# Designing a nanobody against a Flavobacterium SMI1/KNR4 protein

The target is an SMI1/KNR4 family protein from Flavobacterium, and the sequence used here may cover just one of its domains. The binder is a 117-residue nanobody.

Target sequence: MINIEDSERRLPDNSIVQFEKKWNILLPNNYKVFLNKFNGGIIYDYHPFLNSFNSLVYNENNSLLDDTYEIYCFINKDIEKEFLPIGATHNNNPITLCLKAGKNYGKVIVFYFDRDQEPEIIADSLEALLGVKSMDEI

Starting nanobody: QVQLQESGGGLVQAGGSLRLSCAASGSIRGISRMGWYRQAPGKQRELVAVIAGQITYIADSVKGRFTISRDNAKNTVYLQMDSLRPEDTAVYYCNARTYGEEYQEYWGQGTQVTVSS

Folding the sequences together gives this model.
């Protein structure tokens, strides 16, 4: 499993439900388990893509998922709302969890805004991105 | 309670520059996002720029001319306005949002920017 540091405080009860209601979206169960264990965080060890995860509610060390989602998907409309920007690369390109129904559902996809490059699938699942077989391992 | 104090507005010739500042005070730890809005006479208030963590947004109408930045030590957000045009004339409002257990939105009093031809 990758080493995640500087996560925010544990989420208050119903924080995820409130996020889902606000944005009219359903988060996958694996991501909910992740958020309850690691509310955001920074990857200081080398990773080819992943620099950080966004947090809910608290923002002492991390960007808020609410702000990132609003800016990329609703204000800028650079990314469809079904691509949830759960984290960022070292160059601040969004790392997204695909919530779009179909073959890419649950895959982790980077969108590039610092260069002319198509979006890239970097992991087949959040578990694969984290280097675990299941969320029970975190 | 968050208080926002804008400064830096004024009268400037077209092609000139101004730098707006917005200092946040009070219960500022929960501020996740700050931004600038503007409202010209007879028009709706419109978003100009936002900064949230490492992410910025600049409205298309001012892209390439305006820049938003933050000084975390001073809890201050700046709007650098270059190549000003008469159509940039408006009252500019600072905005802050707090998340955490209490979502709140705060507005400054506004600062007038007037660009003469």
């Amino acid at each position: 499993m990758i080493n995640i540091e500087d996560s925010e405080r544990r989420l208050p009860d119903n924080s995820i439900v409130q996020f889902e209601k606000k944005w009219n979206i359903l988060l996958p169960n694996n991501y909910k388990v992740f958020l309850n264990k690691f509310n955001g965080g920074i990857i200081y060890d080398y990773h080819p893509f992943l620099n950080s995860f966004n947090s809910l509610v608290y923002n002492e060390n991390n960007s808020l998922l609410d702000d990132t989602y609003e800016i990329y998907c609703f204000i800028n409309k650079d990314i469809e709302k079904e691509f949830l920007p759960i984290g960022a690369t070292h160059n601040n390109n969004p790392i997204t969890l695909c919530l779009k129904a179909g073959k890419n559902y649950g895959k982790v996809i980077v969108f590039y805004f610092d260069r002319d490059q198509e979006p890239e699938i970097i992991a087949d699942s959040l578990e694969a991105l984290l280097g675990v077989k299941s969320m029970d391992e975190i | 309670q968050v208080q926002l104090q804008e400064s830096g507005g004024g009268l400037v010739q077209a092609g000139g520059s101004l730098r707006l500042s917005c200092a946040a005070s009070g219960s500022i730890r929960g501020i996740s996002r700050m931004g600038w809005y503007r409202q010209a006479p007879g028009k709706q208030r419109e978003l100009v720029a936002v900064i949230a963590g490492q992410i910025t947004y600049i409205a298309d109408s001012v892209k390439g001319r305006f820049t938003i930045s933050r000084d975390n030590a001073k809890n201050t957000v700046y709007l650098q306005m270059d190549s000003l045009r008469p159509e940039d004339t408006a009252v500019y409002y600072c905005n802050a949002r707090t998340y955490g257990e209490e979502y709140q939105e705060y507005w400054g009093q506004g600062t007038q920017v007037t660009v003469s031809s």

The site on the target centers on a polar loop running from V57 to L64 and the helical stretch after it, which carries the acidic D67 and E70 and the hydrophobic I71, Y72 and I75. Nearby are P12, S52, N76 and N92.

Every structure and every change in binding described here is computed rather than measured. Residues are numbered sequentially along each chain, not by an antibody scheme. Each round mutates the nanobody and compares the result with the parent sequence, the best design up to that point.

## Round 1: G30S+I55E

G30S+I55E is predicted to be severely damaging, and the variant has no reliable docked position. In the parent, G30 in CDR1 only grazes the target's N59, while I55 in CDR2 rests against its T68, I71 and Y72. Putting a charge on that largely hydrophobic patch is the likelier problem, although the two mutations are not tested separately.

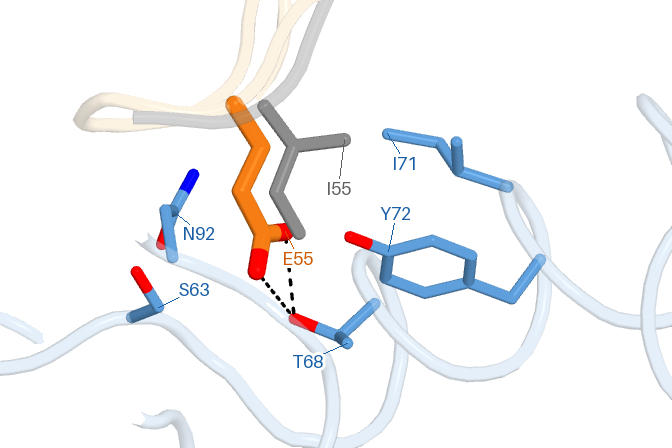
The nanobody's I55E beside target residues T68, I71 and Y72, with the old side chain in gray, the new one in orange and the target's residues in blue. In every panel, a dashed line is a polar contact in that particular model; only those that persist from model to model count as bonds in the text.

## Round 2: T98P+E102I

With T98P+E102I, predicted binding is far weaker and no convincing complex forms. Neither CDR3 residue has a lasting contact in the parent, so lost contacts do not explain this. Proline restricts the backbone and may distort the loop that presents the nanobody's R97, Y99 and G100.

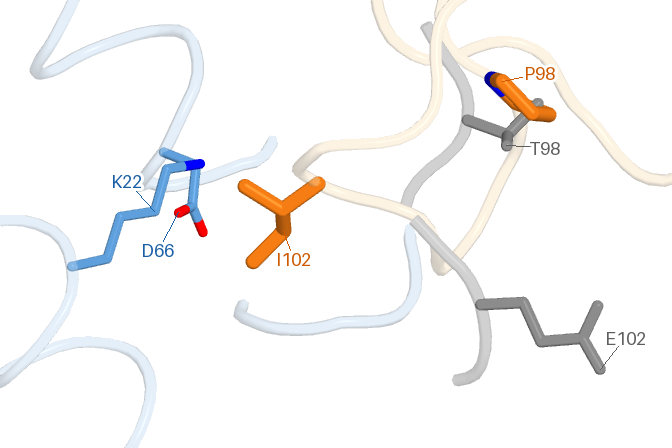
T98P+E102I overlaid on the parent's pose, with target residues K22 and D66.

## Round 3: A52K+E101M

A52K+E101M comes out far behind in the prediction, leaving the binding mode uncertain. The parent's A52, in CDR2, sits against the target's D67, and its E101, in CDR3, hydrogen bonds to the target's Y58. Lysine could in principle pair with D67, but it may be too long for the space alanine fills. Methionine cannot replace the glutamate's hydrogen bond, so either change could contribute.

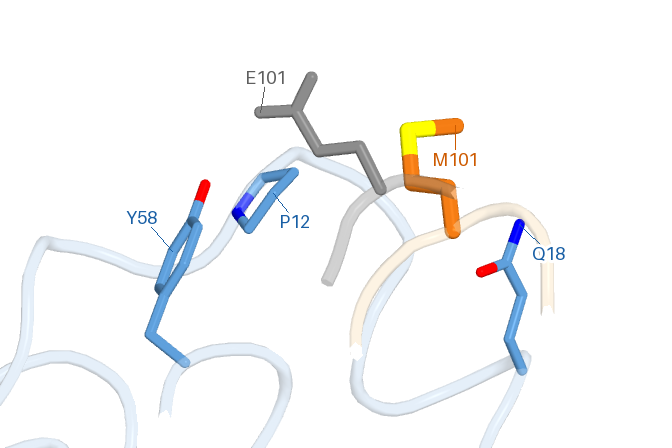
E101M overlaid on the parent's pose, near target residues P12, Q18 and Y58.

## Round 4: G30D+E101Q

The G30D+E101Q variant is a poorer predicted binder. Aspartate at position 30 brushes the target's N59 much as glycine does. The clearer change is at 101, where glutamine loses the hydrogen bond to the target's Y58 and only skims V57 and Y58. A neutral amide is generally a weaker acceptor than a carboxylate, which may account for part of the decline.

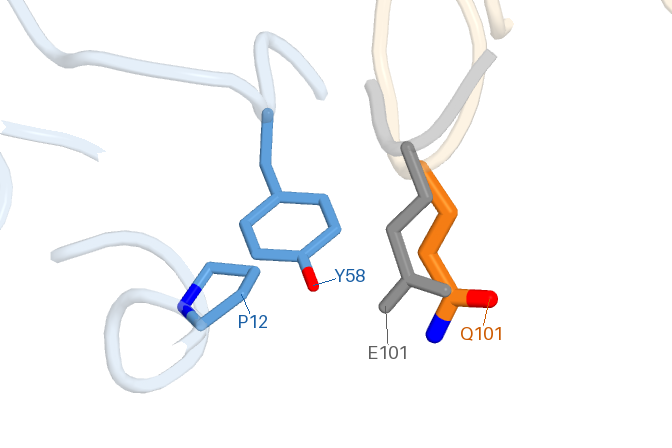
E101Q with target residues P12 and Y58.

## Round 5: E101S

On its own, E101S weakens predicted binding. Serine keeps no stable contact with the target, so the bond to Y58 disappears, as does a hydrogen bond from the nanobody's Y99 to the target's K22. Together with the glutamine variant, this suggests that both the reach and the charge of glutamate help seat CDR3 in this parent.

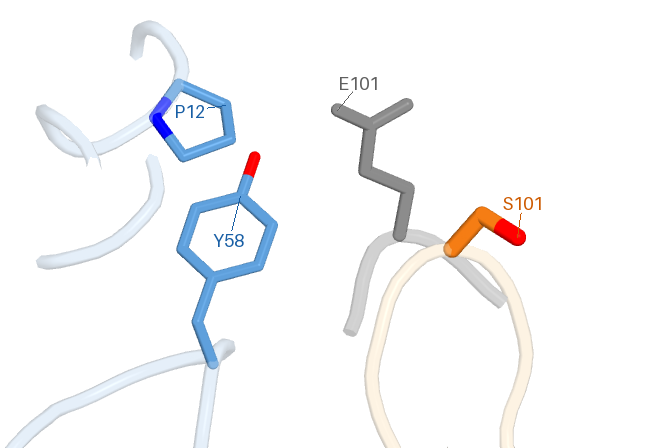
E101S with target residues P12 and Y58.

## Round 6: S32A+Y99F

Predicted binding falls sharply with S32A+Y99F, and the nanobody finds no dependable pose. Each mutation removes a hydroxyl. In the parent, S32 in CDR1 hydrogen bonds to the target's D67 and touches L64, while Y99 in CDR3 hydrogen bonds to K22 and lies against L64 and D66. This pair alone cannot show which hydroxyl matters more.

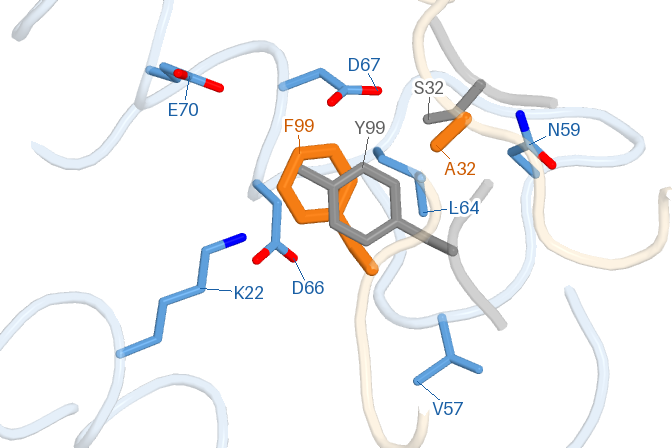
S32A+Y99F among target residues K22, L64, D66 and D67.

## Round 7: G53R

G53R comes out ahead in the prediction and becomes the parent sequence. Glycine at this CDR2 position hardly reaches the target's S63. Arginine extends along N61, N62 and S63 and hydrogen bonds to the backbone of N59, E60 and N62. Its guanidinium group carries several donors, a good match for a loop with exposed carbonyl oxygens.

The neighbors adjust too. The nanobody's Q54 gains hydrogen bonds to the target's S52 and S63, while A52 lets go of the target's D67 and I55 of its T68. The new polar network apparently outweighs that lost packing.

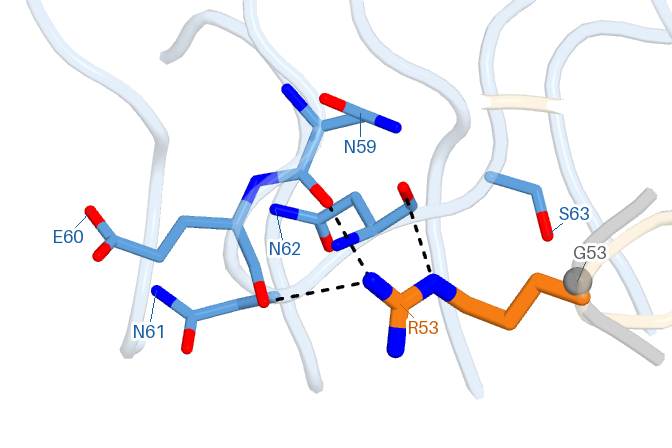
G53R beside the target loop from N59 to S63.

## Round 8: G30D+S32A

G30D+S32A yields a much poorer predicted binder with no well-defined pose. The nanobody's G30 has only a glancing contact with the target's N59, and an earlier G30D variant still docks in round 4. S32A, by contrast, removes the hydrogen bond to the target's D67, and both variants containing it lose their pose. That makes the serine hydroxyl the main suspect, though it is never removed alone.

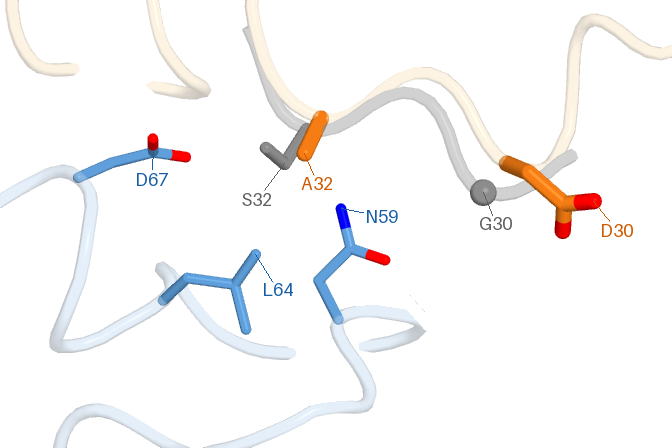
G30D+S32A near target residues N59, L64 and D67.

## Round 9: Y57L+Y99A

Y57L+Y99A is predicted to be advantageous, and both mutations carry forward. In CDR2, leucine keeps the tyrosine's contacts with the target's I75 and N76 and adds I71, plausibly because a branched aliphatic group fits well among isoleucines. In CDR3, alanine gives up the target's K22 and D66 but keeps L64 and picks up N59.

The gain cannot be assigned to either mutation. It does show that this design can do without the hydrogen bond to K22, which adds to the suspicion that S32A is the trouble in round 6.

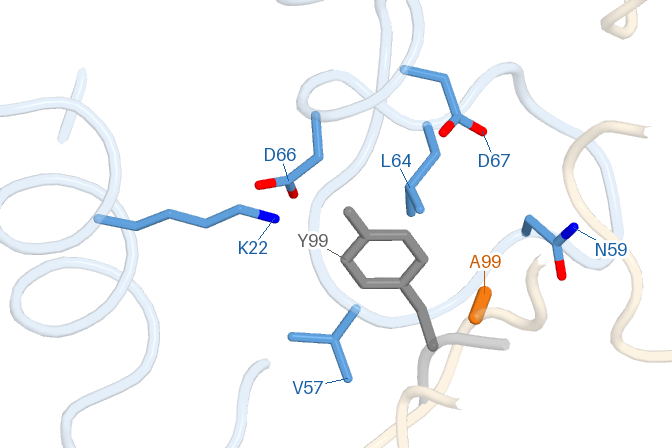
Y99A with target residues K22, N59, L64 and D66.

## Round 10: R33M+G100S

The prediction puts R33M+G100S far behind the parent. R33 in CDR1 forms salt bridges with the target's D67 and E70, whereas methionine offers only nonpolar contact with D67 and I71. In CDR3, G100 makes a backbone-to-backbone hydrogen bond with the target's V57, which serine scarcely reaches, perhaps because the close approach needs glycine's small size or flexibility.

The disruption spreads further: framework residue L47 leaves the target's I75, Q54 loses its bond to S63, and A99 pulls away from N59.

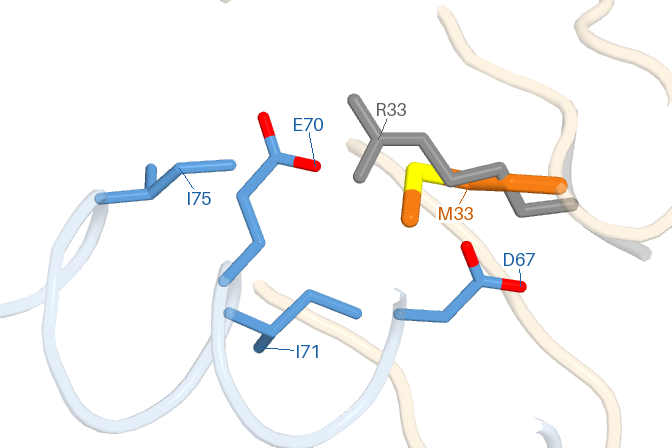
R33M facing target residues D67, E70, I71 and I75.

## Round 11: E102V+Y103L

Predicted binding is stronger with E102V+Y103L, which becomes the new parent. Neither CDR3 position holds a persistent contact with the target before or after, so the interface gives no direct explanation. The pair might favor a useful loop shape, or removing a negative charge might help near an acidic target, but both ideas are speculative.

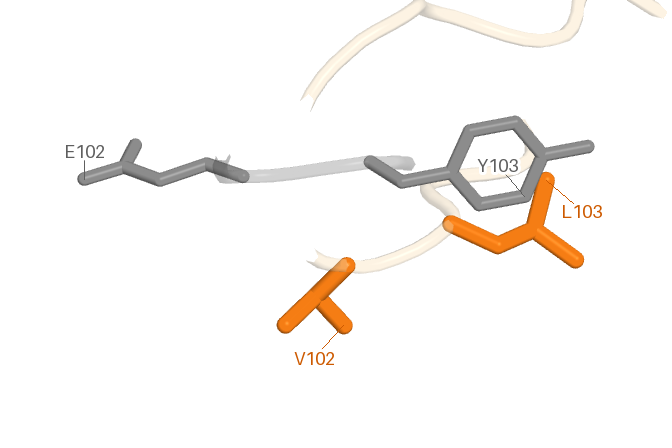
E102V+Y103L, with no target residue close enough to be drawn.

## Round 12: R33N+L57N

R33N+L57N is predicted to be damaging. Asparagine at 33 hydrogen bonds to the target's D67 but loses the salt bridge to E70. Asparagine at 57 stays on the target's I75 and adds a hydrogen bond to N76, while giving up I71. Elsewhere, the nanobody's A52 returns to D67 and Q54 loses its bond to the target's S52. The new hydrogen bonds seem a poor trade for a charge pair and hydrophobic packing.

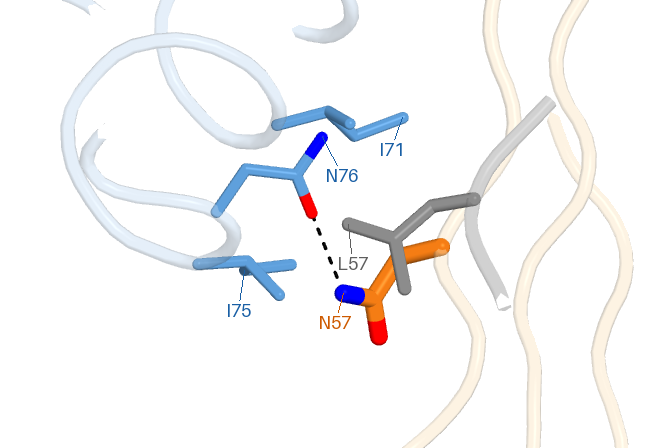
L57N against target residues I71, I75 and N76.

## Round 13: R53L+G100S

R53L+G100S weakens predicted binding drastically, and no credible pose remains. Leucine has no side-chain donors to replace the bonds from R53 to the backbone of the target's N59, E60 and N62. G100S again alters the residue that pairs with the target's V57. The variant probably loosens the hold of both CDR2 and CDR3 on the same target loop.

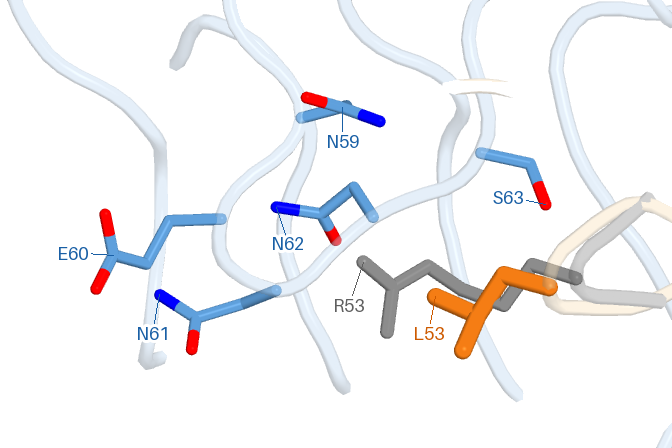
R53L beside target residues N59, E60, N61, N62 and S63.

## Round 14: R33Y+R97K

This variant, R33Y+R97K, comes out behind in the prediction. Tyrosine at 33 still leans on the target's D67 but cannot form a salt bridge with E70. In CDR3, R97 pairs with both D67 and E70, while lysine keeps only E70. The nanobody's I55 regains the target's T68, but that apparently does not offset the reduced charge pairing.

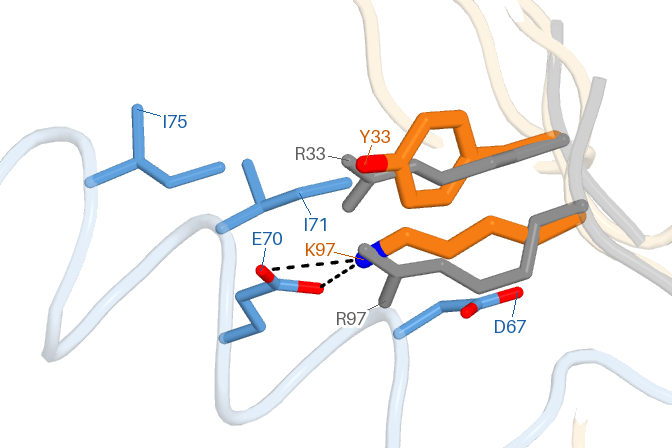
R33Y+R97K near target residues D67, E70, I71 and I75.

## Round 15: R33L+R53D

With R33L+R53D, the nanobody is a far poorer predicted binder. Leucine at 33 touches the target's D67 and loses the salt bridge to E70. Aspartate at 53 hydrogen bonds to the target's S63, but it is short and cannot donate to backbone carbonyls as arginine does. The nanobody's Q54 also trades its bonds with the target's S52 and S63 for one with N92. Swapping two positive charges for a neutral and a negative residue likely suits this acidic surface badly.

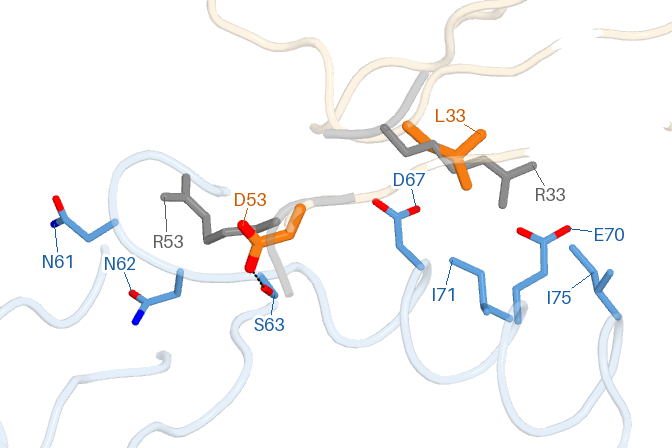
R33L+R53D with target residues N61, N62, S63, D67 and E70.

## Round 16: R97G

R97G is predicted to be tolerated, with essentially no change, and the parent sequence stays in place. Glycine loses the salt bridges to the target's D67 and E70. However, the nanobody's R33 picks up a salt bridge to D67, and I55 regains the target's T68. R33 seems able to cover the acidic pair by itself, which suggests that the decline in round 14 owes more to R33Y than to R97K.

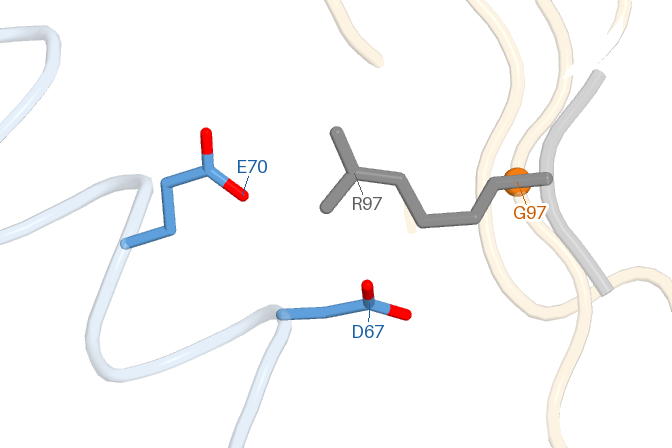
R97G near target residues D67 and E70.

## The final design

The best design is the one from round 11, carrying G53R+Y57L+Y99A+E102V+Y103L. Its predicted binding is far stronger than that of the starting nanobody, and its interface is modelled with confidence.

Final sequence: QVQLQESGGGLVQAGGSLRLSCAASGSIRGISRMGWYRQAPGKQRELVAVIARQITLIADSVKGRFTISRDNAKNTVYLQMDSLRPEDTAVYYCNARTAGEVLQEYWGQGTQVTVSS

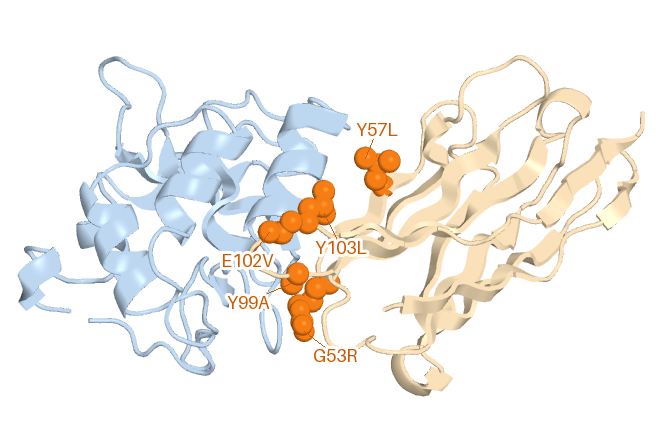
The final complex, with the target in pale blue, the nanobody in pale orange and the side chains that differ from the start as orange spheres.

## What this target wants from a binder

Along the target's polar loop, the predictions favor hydrogen bonding, especially to the backbone. Arginine at nanobody position 53 has the clearest support, since it improves predicted binding as a single mutation. It is joined by Q54 at the target's S52 and S63, the I31 backbone at N59, and G100 at V57. A small alanine suffices at 99. Glutamate is preferred at 101, although in the final model it rests on the target's P12 instead of bonding to Y58.

At the target's D67 and E70, the predictions favor a hydroxyl at nanobody position 32 and arginine at 33. Every variant lacking either fares worse, though always with a second mutation present. R97 also pairs with these acids but appears dispensable while R33 remains.

On the target's I71, Y72 and I75, aliphatic side chains are favored, supplied by the nanobody's I55, L57 and framework L47. V102 and L103 help as a pair, for reasons the contacts do not reveal.

The predictions argue against charged or polar residues at 55 and 57, leucine or aspartate at 53, and serine at 100, and they give reason for caution with lysine at 52 and proline at 98. All of these warnings come from paired mutations, so the blame placed on any one residue is an inference.